# An antibody Fv against N-acetylmuramoyl-L-alanine amidase

The binder covers a mostly helical surface of N-acetylmuramoyl-L-alanine amidase, where charged side chains mingle with alanines and leucines, and reaches onto neighbouring strands and loops. Structures and outcomes alike are computed, with nothing measured in a lab.

Target: MRKIEKIIIHCSATPPQSDIGVREIDMWHKERGWKGCGYHYVIKRDGEIQKGRGVEEIGAHTKGFNAKSIGICLVGGVDKNGKARDTKTQKQEASLRALLGELTEEFKGAEVLGHRDLDPNKECPSFDVRRWLNV

Starting design: VH: QVQLVQSGAEVKKPGASVKVSCKAFGYLSKYAAIHWVRQAPGQGLEWVGWINYGNGKTNYAQKFQGRVTMTRDTSISTAYMELSRLRSDDTAVYYCARSAVRAPMFNIWGQGTMVTVSS VL: DIQMTQSPSSVSASVGDRVTIACRASESVHVWLNWYQQRPGKAPQLLIYAADWLKSGVPSRFSGSGSGTDFTLTINSLQPEDFATYYCQQGNSLEWTFGGGTKLEIK

In silico complex, binder last:
């Protein structure tokens, strides 16, 4: 099992009416020439947790950090006009907290971050993950 | 995986204080919260409050404000609840429980500590 | 402070029966409603979180439903090990509160 140092939260950058899931993300990532969904988990608008790439596989979600991280994608992250916005539903928030609870106990010492915490030019996942966890 | 083990039963007189410990065995993430819940004999569950394990911040039920102090010592993986000015109606089993990533649920519980307050 | 009203306070049923337990909040708790099982002499154990999410390892005969103020726990095909007291709990407000409990007795 590979060493996991980070759990990185992403969004799909899709508006609220686009309730996509791992099937659509897998298709889009294959169109880019990738093996399939680059995230390990996808959380749909209704809170359903879908598995993407296996946890033992290196993801394709955060340049420079994939080898030692888990990628979680929240479906959403922009408003109807495409502007970055915290669009988490209540079910998505419940699911994310539950999933992070399991992962942070499984991967001891792993830090939970947003994509924008590792890339200052990104707004993904459209909210401040560290503040959301440790205010 | 994580197991919570609490200190033993206590017998106290009215007006005294009690400090119950809750030691975590296994890994306890800095993102966890430790909650305290009590249950009087034959009664239901009552939330006392919680402590953020990573930063030590607390939130107490209004009923216990001014009488309860929750602390933790991360060097020994232990959380504490101290209840002062004890009354006979504080007689209860006191549980510690862990919520992961400050989730609004208690997925791991200690075995409970009986605190008896009698003259 | 959000009061949680749980009904019935007790129920007696046979193995194989379907049992439904209700929980009502005095104001909306959205999806932040959990269900716990407490067997005699034991600490409570989480069954369901976020209204309808079954905790890993809990038998599929347990299910939850509801949102806002009205929630239910359903046990399909009751088993002897389901003899216990069940509590709902809200985690939406600053002060978390439990329902009064439902004692399930099996004949």
């Amino acid at each position: 099992m590979r060493k996991i140092e980070k759990i990185i939260i992403h969004c799909s950058a899709t508006p609220p009416q686009s309730d996509i899931g791992v099937r659509e993300i897998d298709m889009w990532h294959k169109e880019r020439g990738w093996k399939g969904c680059g995230y390990h988990y996808v959380i749909k608008r209704d809170g359903e947790i879908q598995k993407g790439r296996g946890v033992e596989e290196i993801g394709a979600h955060t340049k420079g950090f994939n080898a030692k991280s888990i990628g979680i994608c929240l479906v959403g992250g922009v408003d109807k006009n495409g502007k970055a916005r915290d669009t988490k539903t209540q079910k998505q928030e419940a699911s994310l907290r539950a999933l992070l609870g399991e992962l942070t106990e499984e991967f001891k010492g792993a830090e939970v971050l947003g994509h924008r915490d590792l890339d200052p030019n990104k707004e993904c996942p459209s909210f401040d993950v560290r503040r959301w966890l440790n205010v | 995986q994580v197991q919570l083990v609490q200190s033993g039963a206590e017998v106290k007189k009215p007006g005294a204080s009690v400090k119950v410990s809750c030691k975590a065995f296994g890994y306890l993430s800095k993102y966890a919260a430790i909650h305290w819940v009590r249950q009087a004999p034959g009664q239901g569950l009552e939330w006392v409050g919680w402590i953020n394990y990573g930063n030590g911040k607390t939130n107490y039920a209004q009923k216990f404000q001014g009488r309860v102090t929750m602390t933790r010592d991360t060097s020994i993986s232990t959380a504490y609840m101290e209840l002062s000015r004890l009354r006979s109606d504080d007689t209860a089993v006191y549980y510690c429980a862990r919520s992961a990533v400050r989730a609004p649920m208690f997925n791991i519980w200690g075995q409970g500590t009986m605190v008896t307050v009698s003259s | 402070d959000i009061q949680m009203t749980q009904s019935p306070s007790s129920v007696s049923a046979s193995v194989g029966d379907r049992v439904t337990i209700a929980c009502r909040a005095s104001e909306s708790v959205h999806v932040w409603l959990n269900w716990y099982q407490q067997r005699p002499g034991k600490a409570p154990q989480l069954l369901i979180y976020a209204a309808d999410w079954l905790k890993s390892g809990v038998p599929s005969r347990f299910s939850g439903s509801g949102s806002g103020t009205d929630f239910t726990l359903t046990i399909n095909s009751l088993q002897p090990e389901d003899f216990a007291t069940y509590y709902c709990q809200q985690g939406n407000s600053l002060e978390w509160t439990f329902g009064g409990g439902t004692k399930l007795e099996i004949k």

H: and L: mark the binder's heavy and light chains, each numbered sequentially; target residues have no prefix. Each mutant is made from, and compared with, the best design so far, called the reference.

## 1. H:R98N and L:W32L

H:Arg98 forms a salt bridge with Glu105, and L:Trp32 rests against Glu93 and Ala94. Would this mutant bind less well than the reference?

Prediction: Yes, far less well. No reliable pose emerges, and the swaps' effects cannot be separated here.

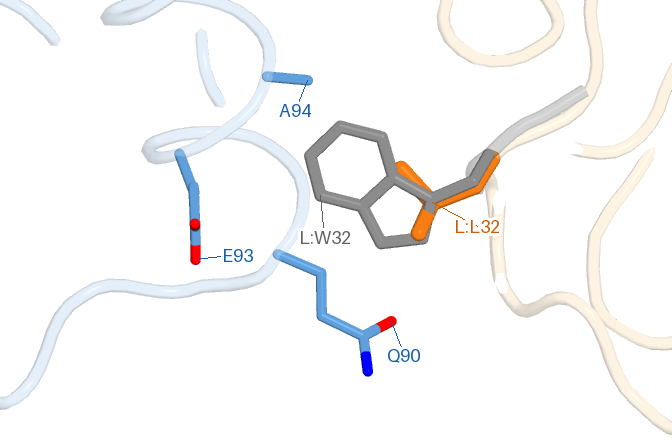
L:W32L overlaid on the reference pose near Gln90, Glu93 and Ala94, with the old side chain gray, the new orange and the target blue. These views use one predicted model apiece and draw its polar contacts as dashes; the text counts only contacts that most of the models share.

## 2. H:Y31P and L:V31A

H:Tyr31 touches Thr104, Val112 and Leu133 and hydrogen-bonds to Val112's backbone; L:Val31 meets Gln90 and Lys91. Is binding better after these swaps?

Prediction: No, far worse. The binder's placement becomes uncertain, perhaps because both swaps remove packing surface.

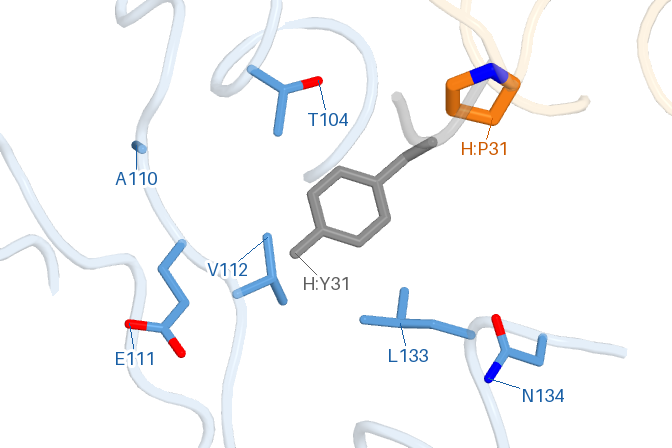
H:Y31P beside Thr104, Val112 and Leu133.

## 3. H:Y31Q and L:H30Q

H:Tyr31 holds Val112's backbone, while L:His30 lies against Gln90 and hydrogen-bonds to it. With glutamine at both positions, does the binder become less sticky?

Prediction: Yes, much less. No dependable contacts remain to inspect. Glutamine can hydrogen-bond but may substitute poorly for one or both rings.

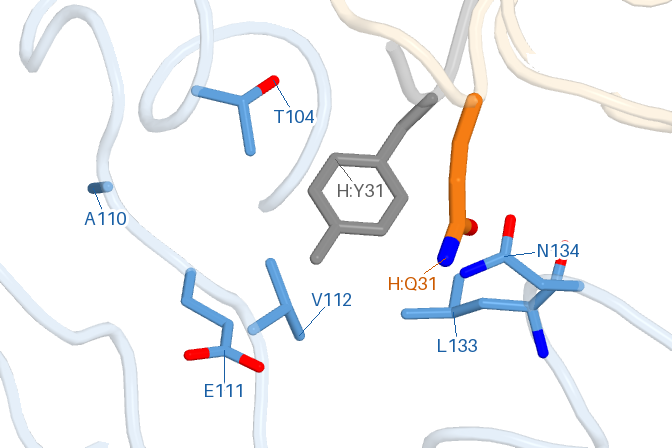
H:Y31Q overlaid on the reference pose near Thr104, Val112 and Leu133.

## 4. L:H30N

L:His30, in CDR-L1, has Gln90 as its partner. Does asparagine here weaken binding?

Prediction: Yes, it does. L:Asn30 touches Gln90 without the hydrogen bond, and H:Val101 loses contact with Leu133. The smaller side chain may reach Gln90 less well.

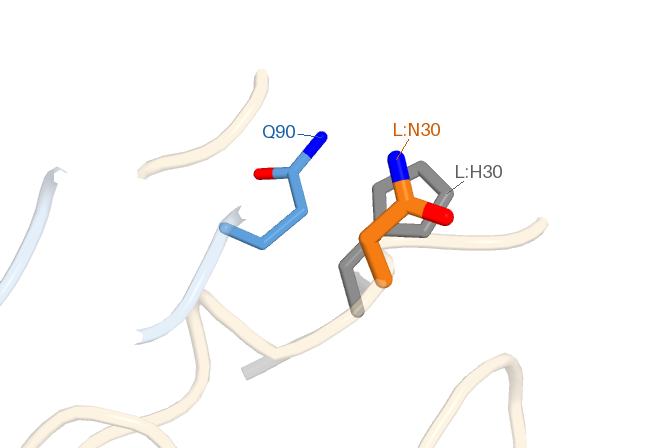
L:H30N beside Gln90.

## 5. H:Y31L and H:R98K

H:Tyr31 bonds to Val112's backbone, and H:Arg98 pairs with Glu105. Are these swaps positive, negative or null for affinity?

Prediction: Strongly negative, most likely. The complex has no convincing arrangement, suggesting that retaining hydrophobicity and positive charge is not enough.

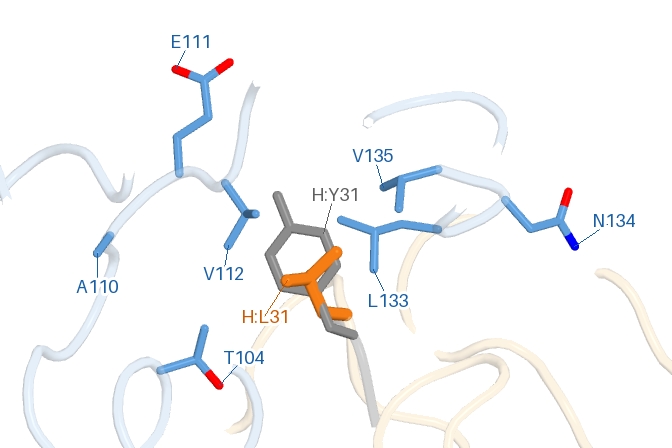
H:Y31L near Thr104, Val112 and Leu133.

## 6. L:W32L

L:Trp32, in CDR-L1, covers the helix at Glu93 and Ala94. Would a mutant with only this swap bind less well?

Prediction: Yes, far less well. No trustworthy pose results, probably because leucine cannot replace the broad indole ring. This swap alone could account for mutant 1.

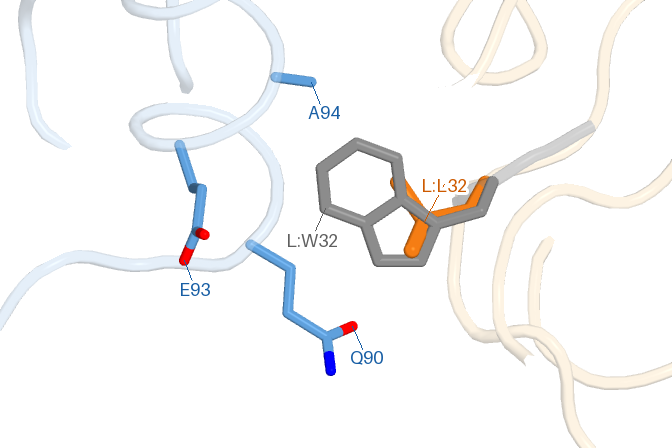
L:W32L beside Gln90, Glu93 and Ala94.

## 7. H:R98H and L:W32T

H:Arg98 offsets Glu105's charge, and L:Trp32 lies over Glu93 and Ala94. Is binding better with histidine and threonine, or not?

Prediction: It is much worse. The binding position is unresolved. Histidine is mostly uncharged and threonine is small, so either could contribute.

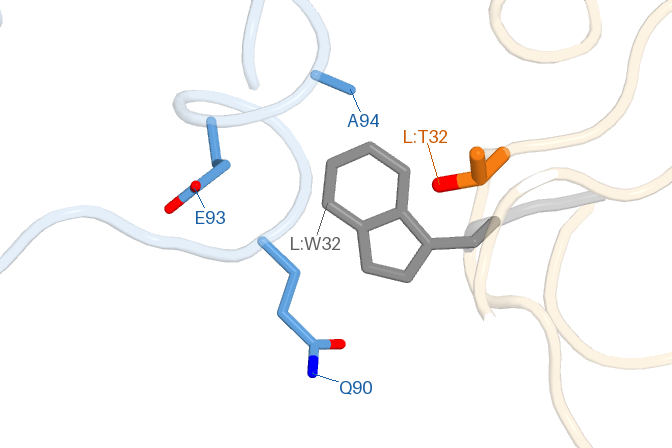
L:W32T beside Gln90, Glu93 and Ala94.

## 8. L:H30L and L:V31D

Both original residues touch Gln90, and L:Val31 also meets Lys91. Does this mutant become less sticky?

Prediction: Yes, far less. Without a credible pose, the cause stays open. Burying aspartate may be costly even near a lysine, but neither swap is tested alone.

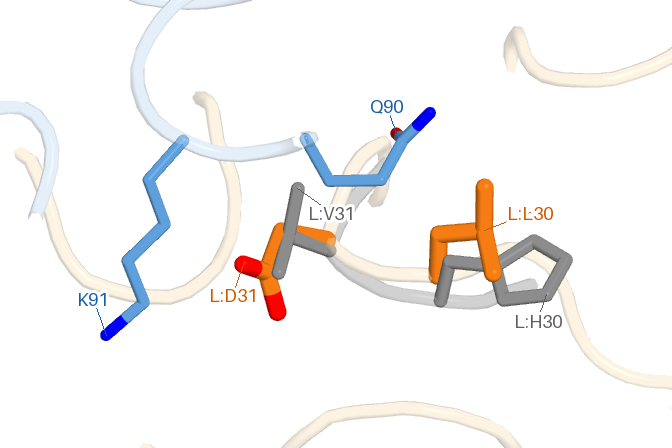
L:V31D and L:H30L beside Gln90 and Lys91.

## 9. L:H30F

L:His30 offers Gln90 both a ring and a hydrogen bond. Does phenylalanine weaken binding?

Prediction: No, binding looks about the same, and the reference stays. L:Phe30 touches Gln90 without bonding, and H:Val101 loses Leu133. Mutant 4 shares both losses, so the larger ring may compensate through packing.

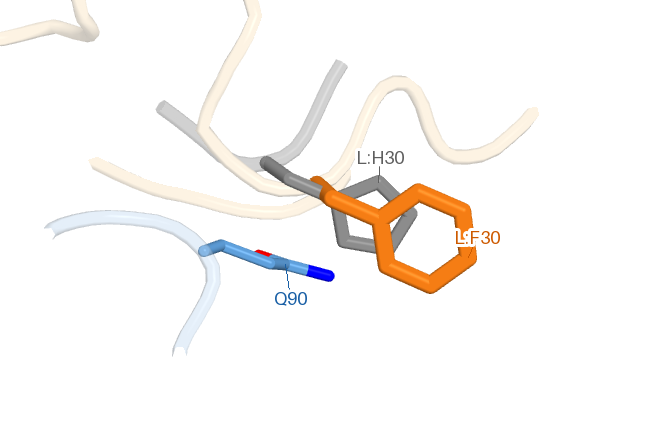
L:H30F beside Gln90.

## 10. H:Y27S and L:H30S

H:Tyr27, in CDR-H1, leans on Glu105 and Lys108 and hydrogen-bonds to Gly109's backbone; L:His30 engages Gln90. How do two serines rate for affinity: positive, negative or null?

Prediction: Very negative, most likely. The binder cannot be placed reliably; serine is plausibly too short at one or both sites.

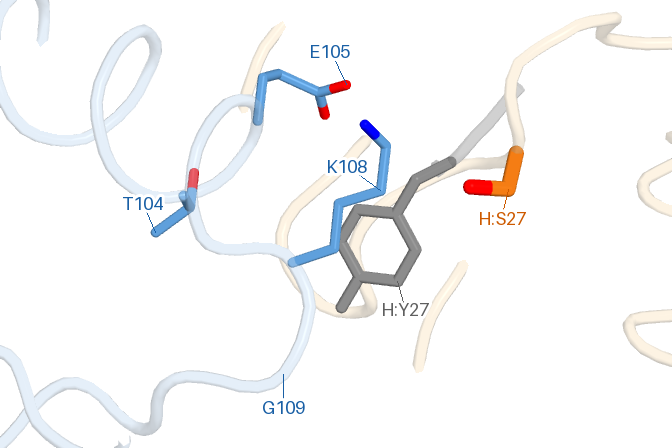
H:Y27S near Glu105, Lys108 and Gly109.

## 11. L:H30S

Here only L:His30, the partner of Gln90, changes. Would this mutant bind less well?

Prediction: Yes, far less well. Its pose is uncertain, but the result fits a need for reach at this position. It also leaves the cost of H:Y27S unknown.

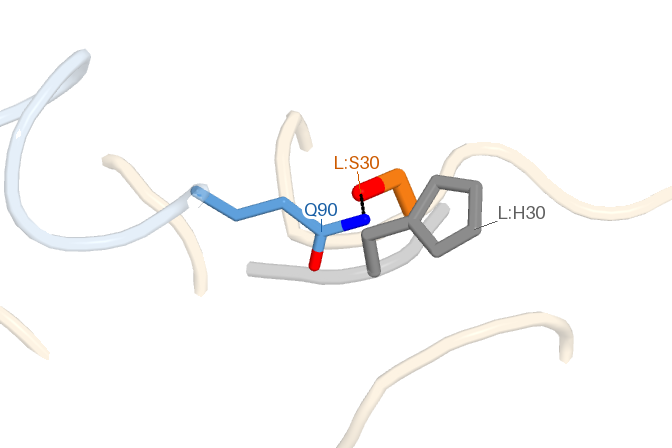
L:H30S beside Gln90.

## 12. H:R102G and L:W53I

H:Arg102, in CDR-H3, only grazes Arg97, Leu133 and Asn134; L:Trp53, in CDR-L2, sits against Gly47 and Ser95. Is binding better after these swaps?

Prediction: Better, yes, and this mutant becomes the reference. H:Gly102 brushes Arg97, and L:Ile53 meets Lys91. Elsewhere, H:Val2 gains contact with Glu105 and L:Tyr49 with Ala94. Less positive charge near Arg97, or less bulk in CDR-L2, may ease the fit.

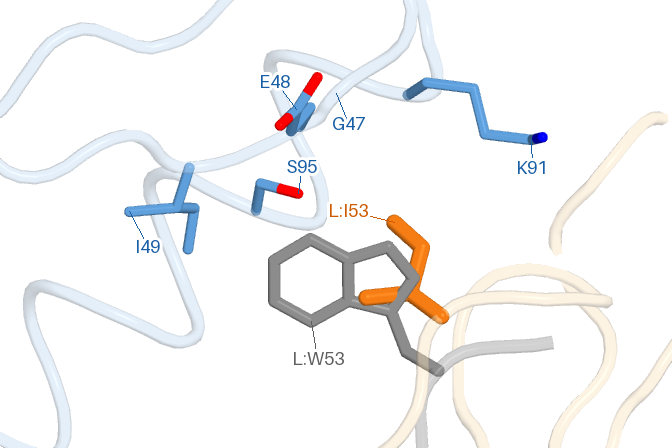
L:W53I near Gly47, Lys91 and Ser95.

## 13. H:Y31V and H:V101D

H:Tyr31 now touches Val135 as well as its earlier partners, and H:Val101 hydrogen-bonds through its backbone to Arg97. Do these swaps make the binder less sticky?

Prediction: Yes, much less. No clear pose forms. Losing the ring or bringing a charge near the target's leucines could be responsible.

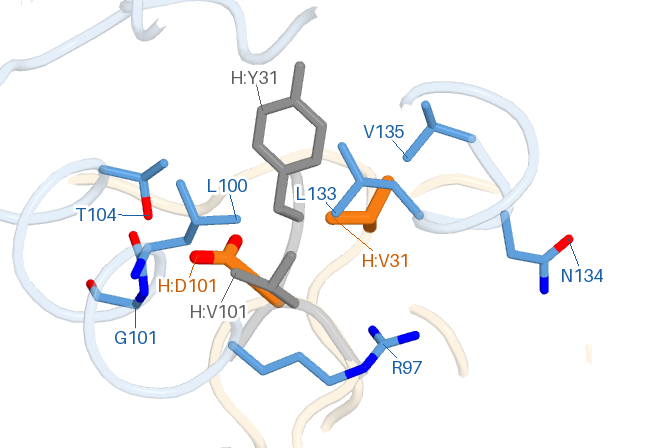
H:Y31V and H:V101D overlaid on the reference pose near Arg97, Leu100, Thr104 and Leu133.

## 14. L:H30E

In the current reference, L:His30 touches Gln90 without a hydrogen bond. Does glutamate weaken binding?

Prediction: No, it strengthens it, and the swap joins the reference. L:Glu30 both touches Gln90 and hydrogen-bonds to it, probably helped by its length and its ability to accept a bond from the amide. H:Tyr27 also gains contact with Thr104 and H:Met105 with Ala94, while L:Tyr49 bonds to Ser95.

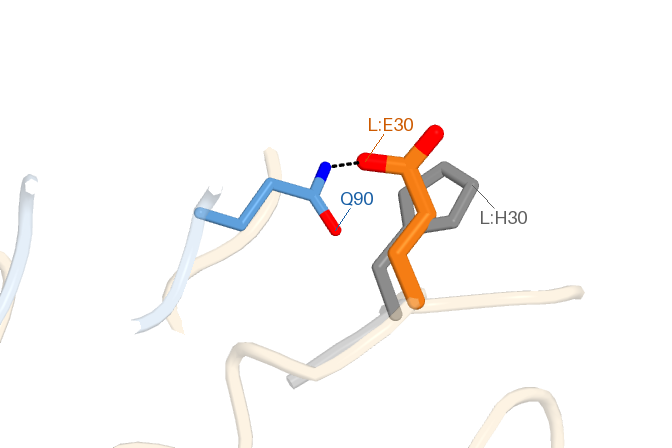
L:H30E beside Gln90.

## 15. H:S29Q and H:Y31F

H:Ser29 touches and hydrogen-bonds to Thr104. H:Tyr31, besides its packing, bonds to Glu111 and Val112's backbone. Is this pair positive, negative or null for affinity?

Prediction: Sharply negative, most likely. The binder shifts: H:Gln29 has no lasting contact, and H:Phe31 lies against Leu133 and Asn134. H:Tyr27 loses its Gly109 bond, and L:Glu30 its packing against Gln90. The missing tyrosine hydroxyl is a plausible cause, though the larger glutamine may matter too.

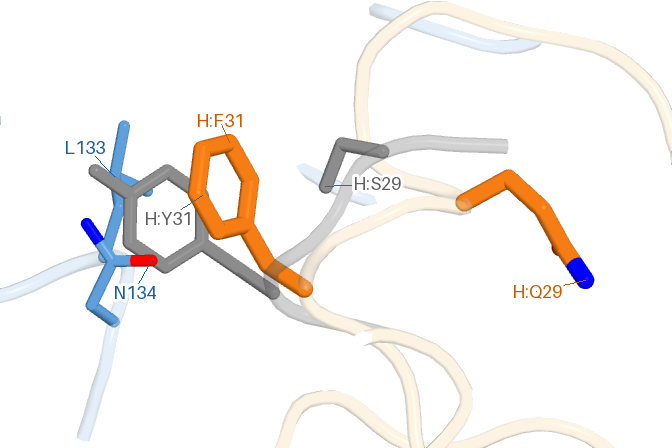
H:Y31F and H:S29Q with Leu133 and Asn134, the old binder overlaid on the new pose.

## 16. H:A100F and L:E95P

H:Ala100, in CDR-H3, touches Arg97; L:Glu95, in CDR-L3, has no consistent target partner. Would this mutant bind less well?

Prediction: No, it would bind better, and both swaps are kept. H:Phe100 contacts Arg97, Leu100, Gly101, Trp132 and Leu133, while L:Pro95 finds no steady partner. H:Asn52 and H:Val101 engage Val135, though Thr104 loses its H:Tyr27 contact and H:Ser29 bond. Filling a hydrophobic patch is a likely explanation, but an effect of proline on loop shape cannot be excluded.

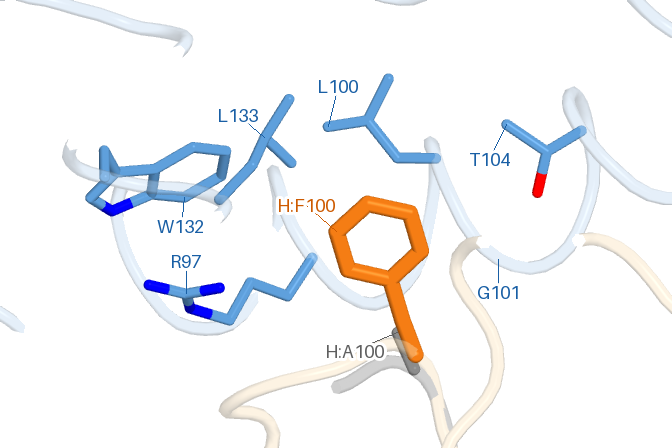
H:A100F among Arg97, Leu100, Gly101, Trp132 and Leu133.

## What the predictions favor

Mutant 16 is the best overall, predicted to bind far better than the start. It carries H:A100F, H:R102G, L:H30E, L:W53I and L:E95P.

Final design: VH: QVQLVQSGAEVKKPGASVKVSCKAFGYLSKYAAIHWVRQAPGQGLEWVGWINYGNGKTNYAQKFQGRVTMTRDTSISTAYMELSRLRSDDTAVYYCARSFVGAPMFNIWGQGTMVTVSS VL: DIQMTQSPSSVSASVGDRVTIACRASESVEVWLNWYQQRPGKAPQLLIYAADILKSGVPSRFSGSGSGTDFTLTINSLQPEDFATYYCQQGNSLPWTFGGGTKLEIK

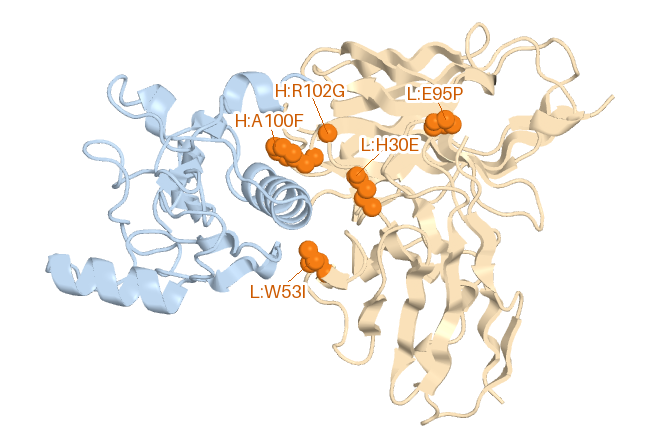
The final complex, with the target pale blue, the binder pale orange and side chains that differ from the start as orange spheres.

The predictions favor aromatic rings at both ends of the target's helix: L:Trp32 over Glu93 and Ala94, and H:Tyr31 by Thr104, bonding to Glu111 and Val112. A single swap supports the tryptophan; every replacement of the tyrosine fares badly, but always alongside another swap. Opposite Gln90, they favor a long hydrogen-bond acceptor, L:Glu30.

Paired swaps suggest, less firmly, keeping H:Arg98 and H:Tyr27 against Glu105, with hydrophobic L:Val31 and H:Val101. They also point to bulky H:Phe100 by Leu100 and Trp132, small, uncharged H:Gly102 near Arg97, and aliphatic L:Ile53 by Lys91.

They disfavor shrinking L:Trp32 or putting short polar residues opposite Gln90, and suggest caution about replacing H:Tyr31 or turning either of those valines into aspartate.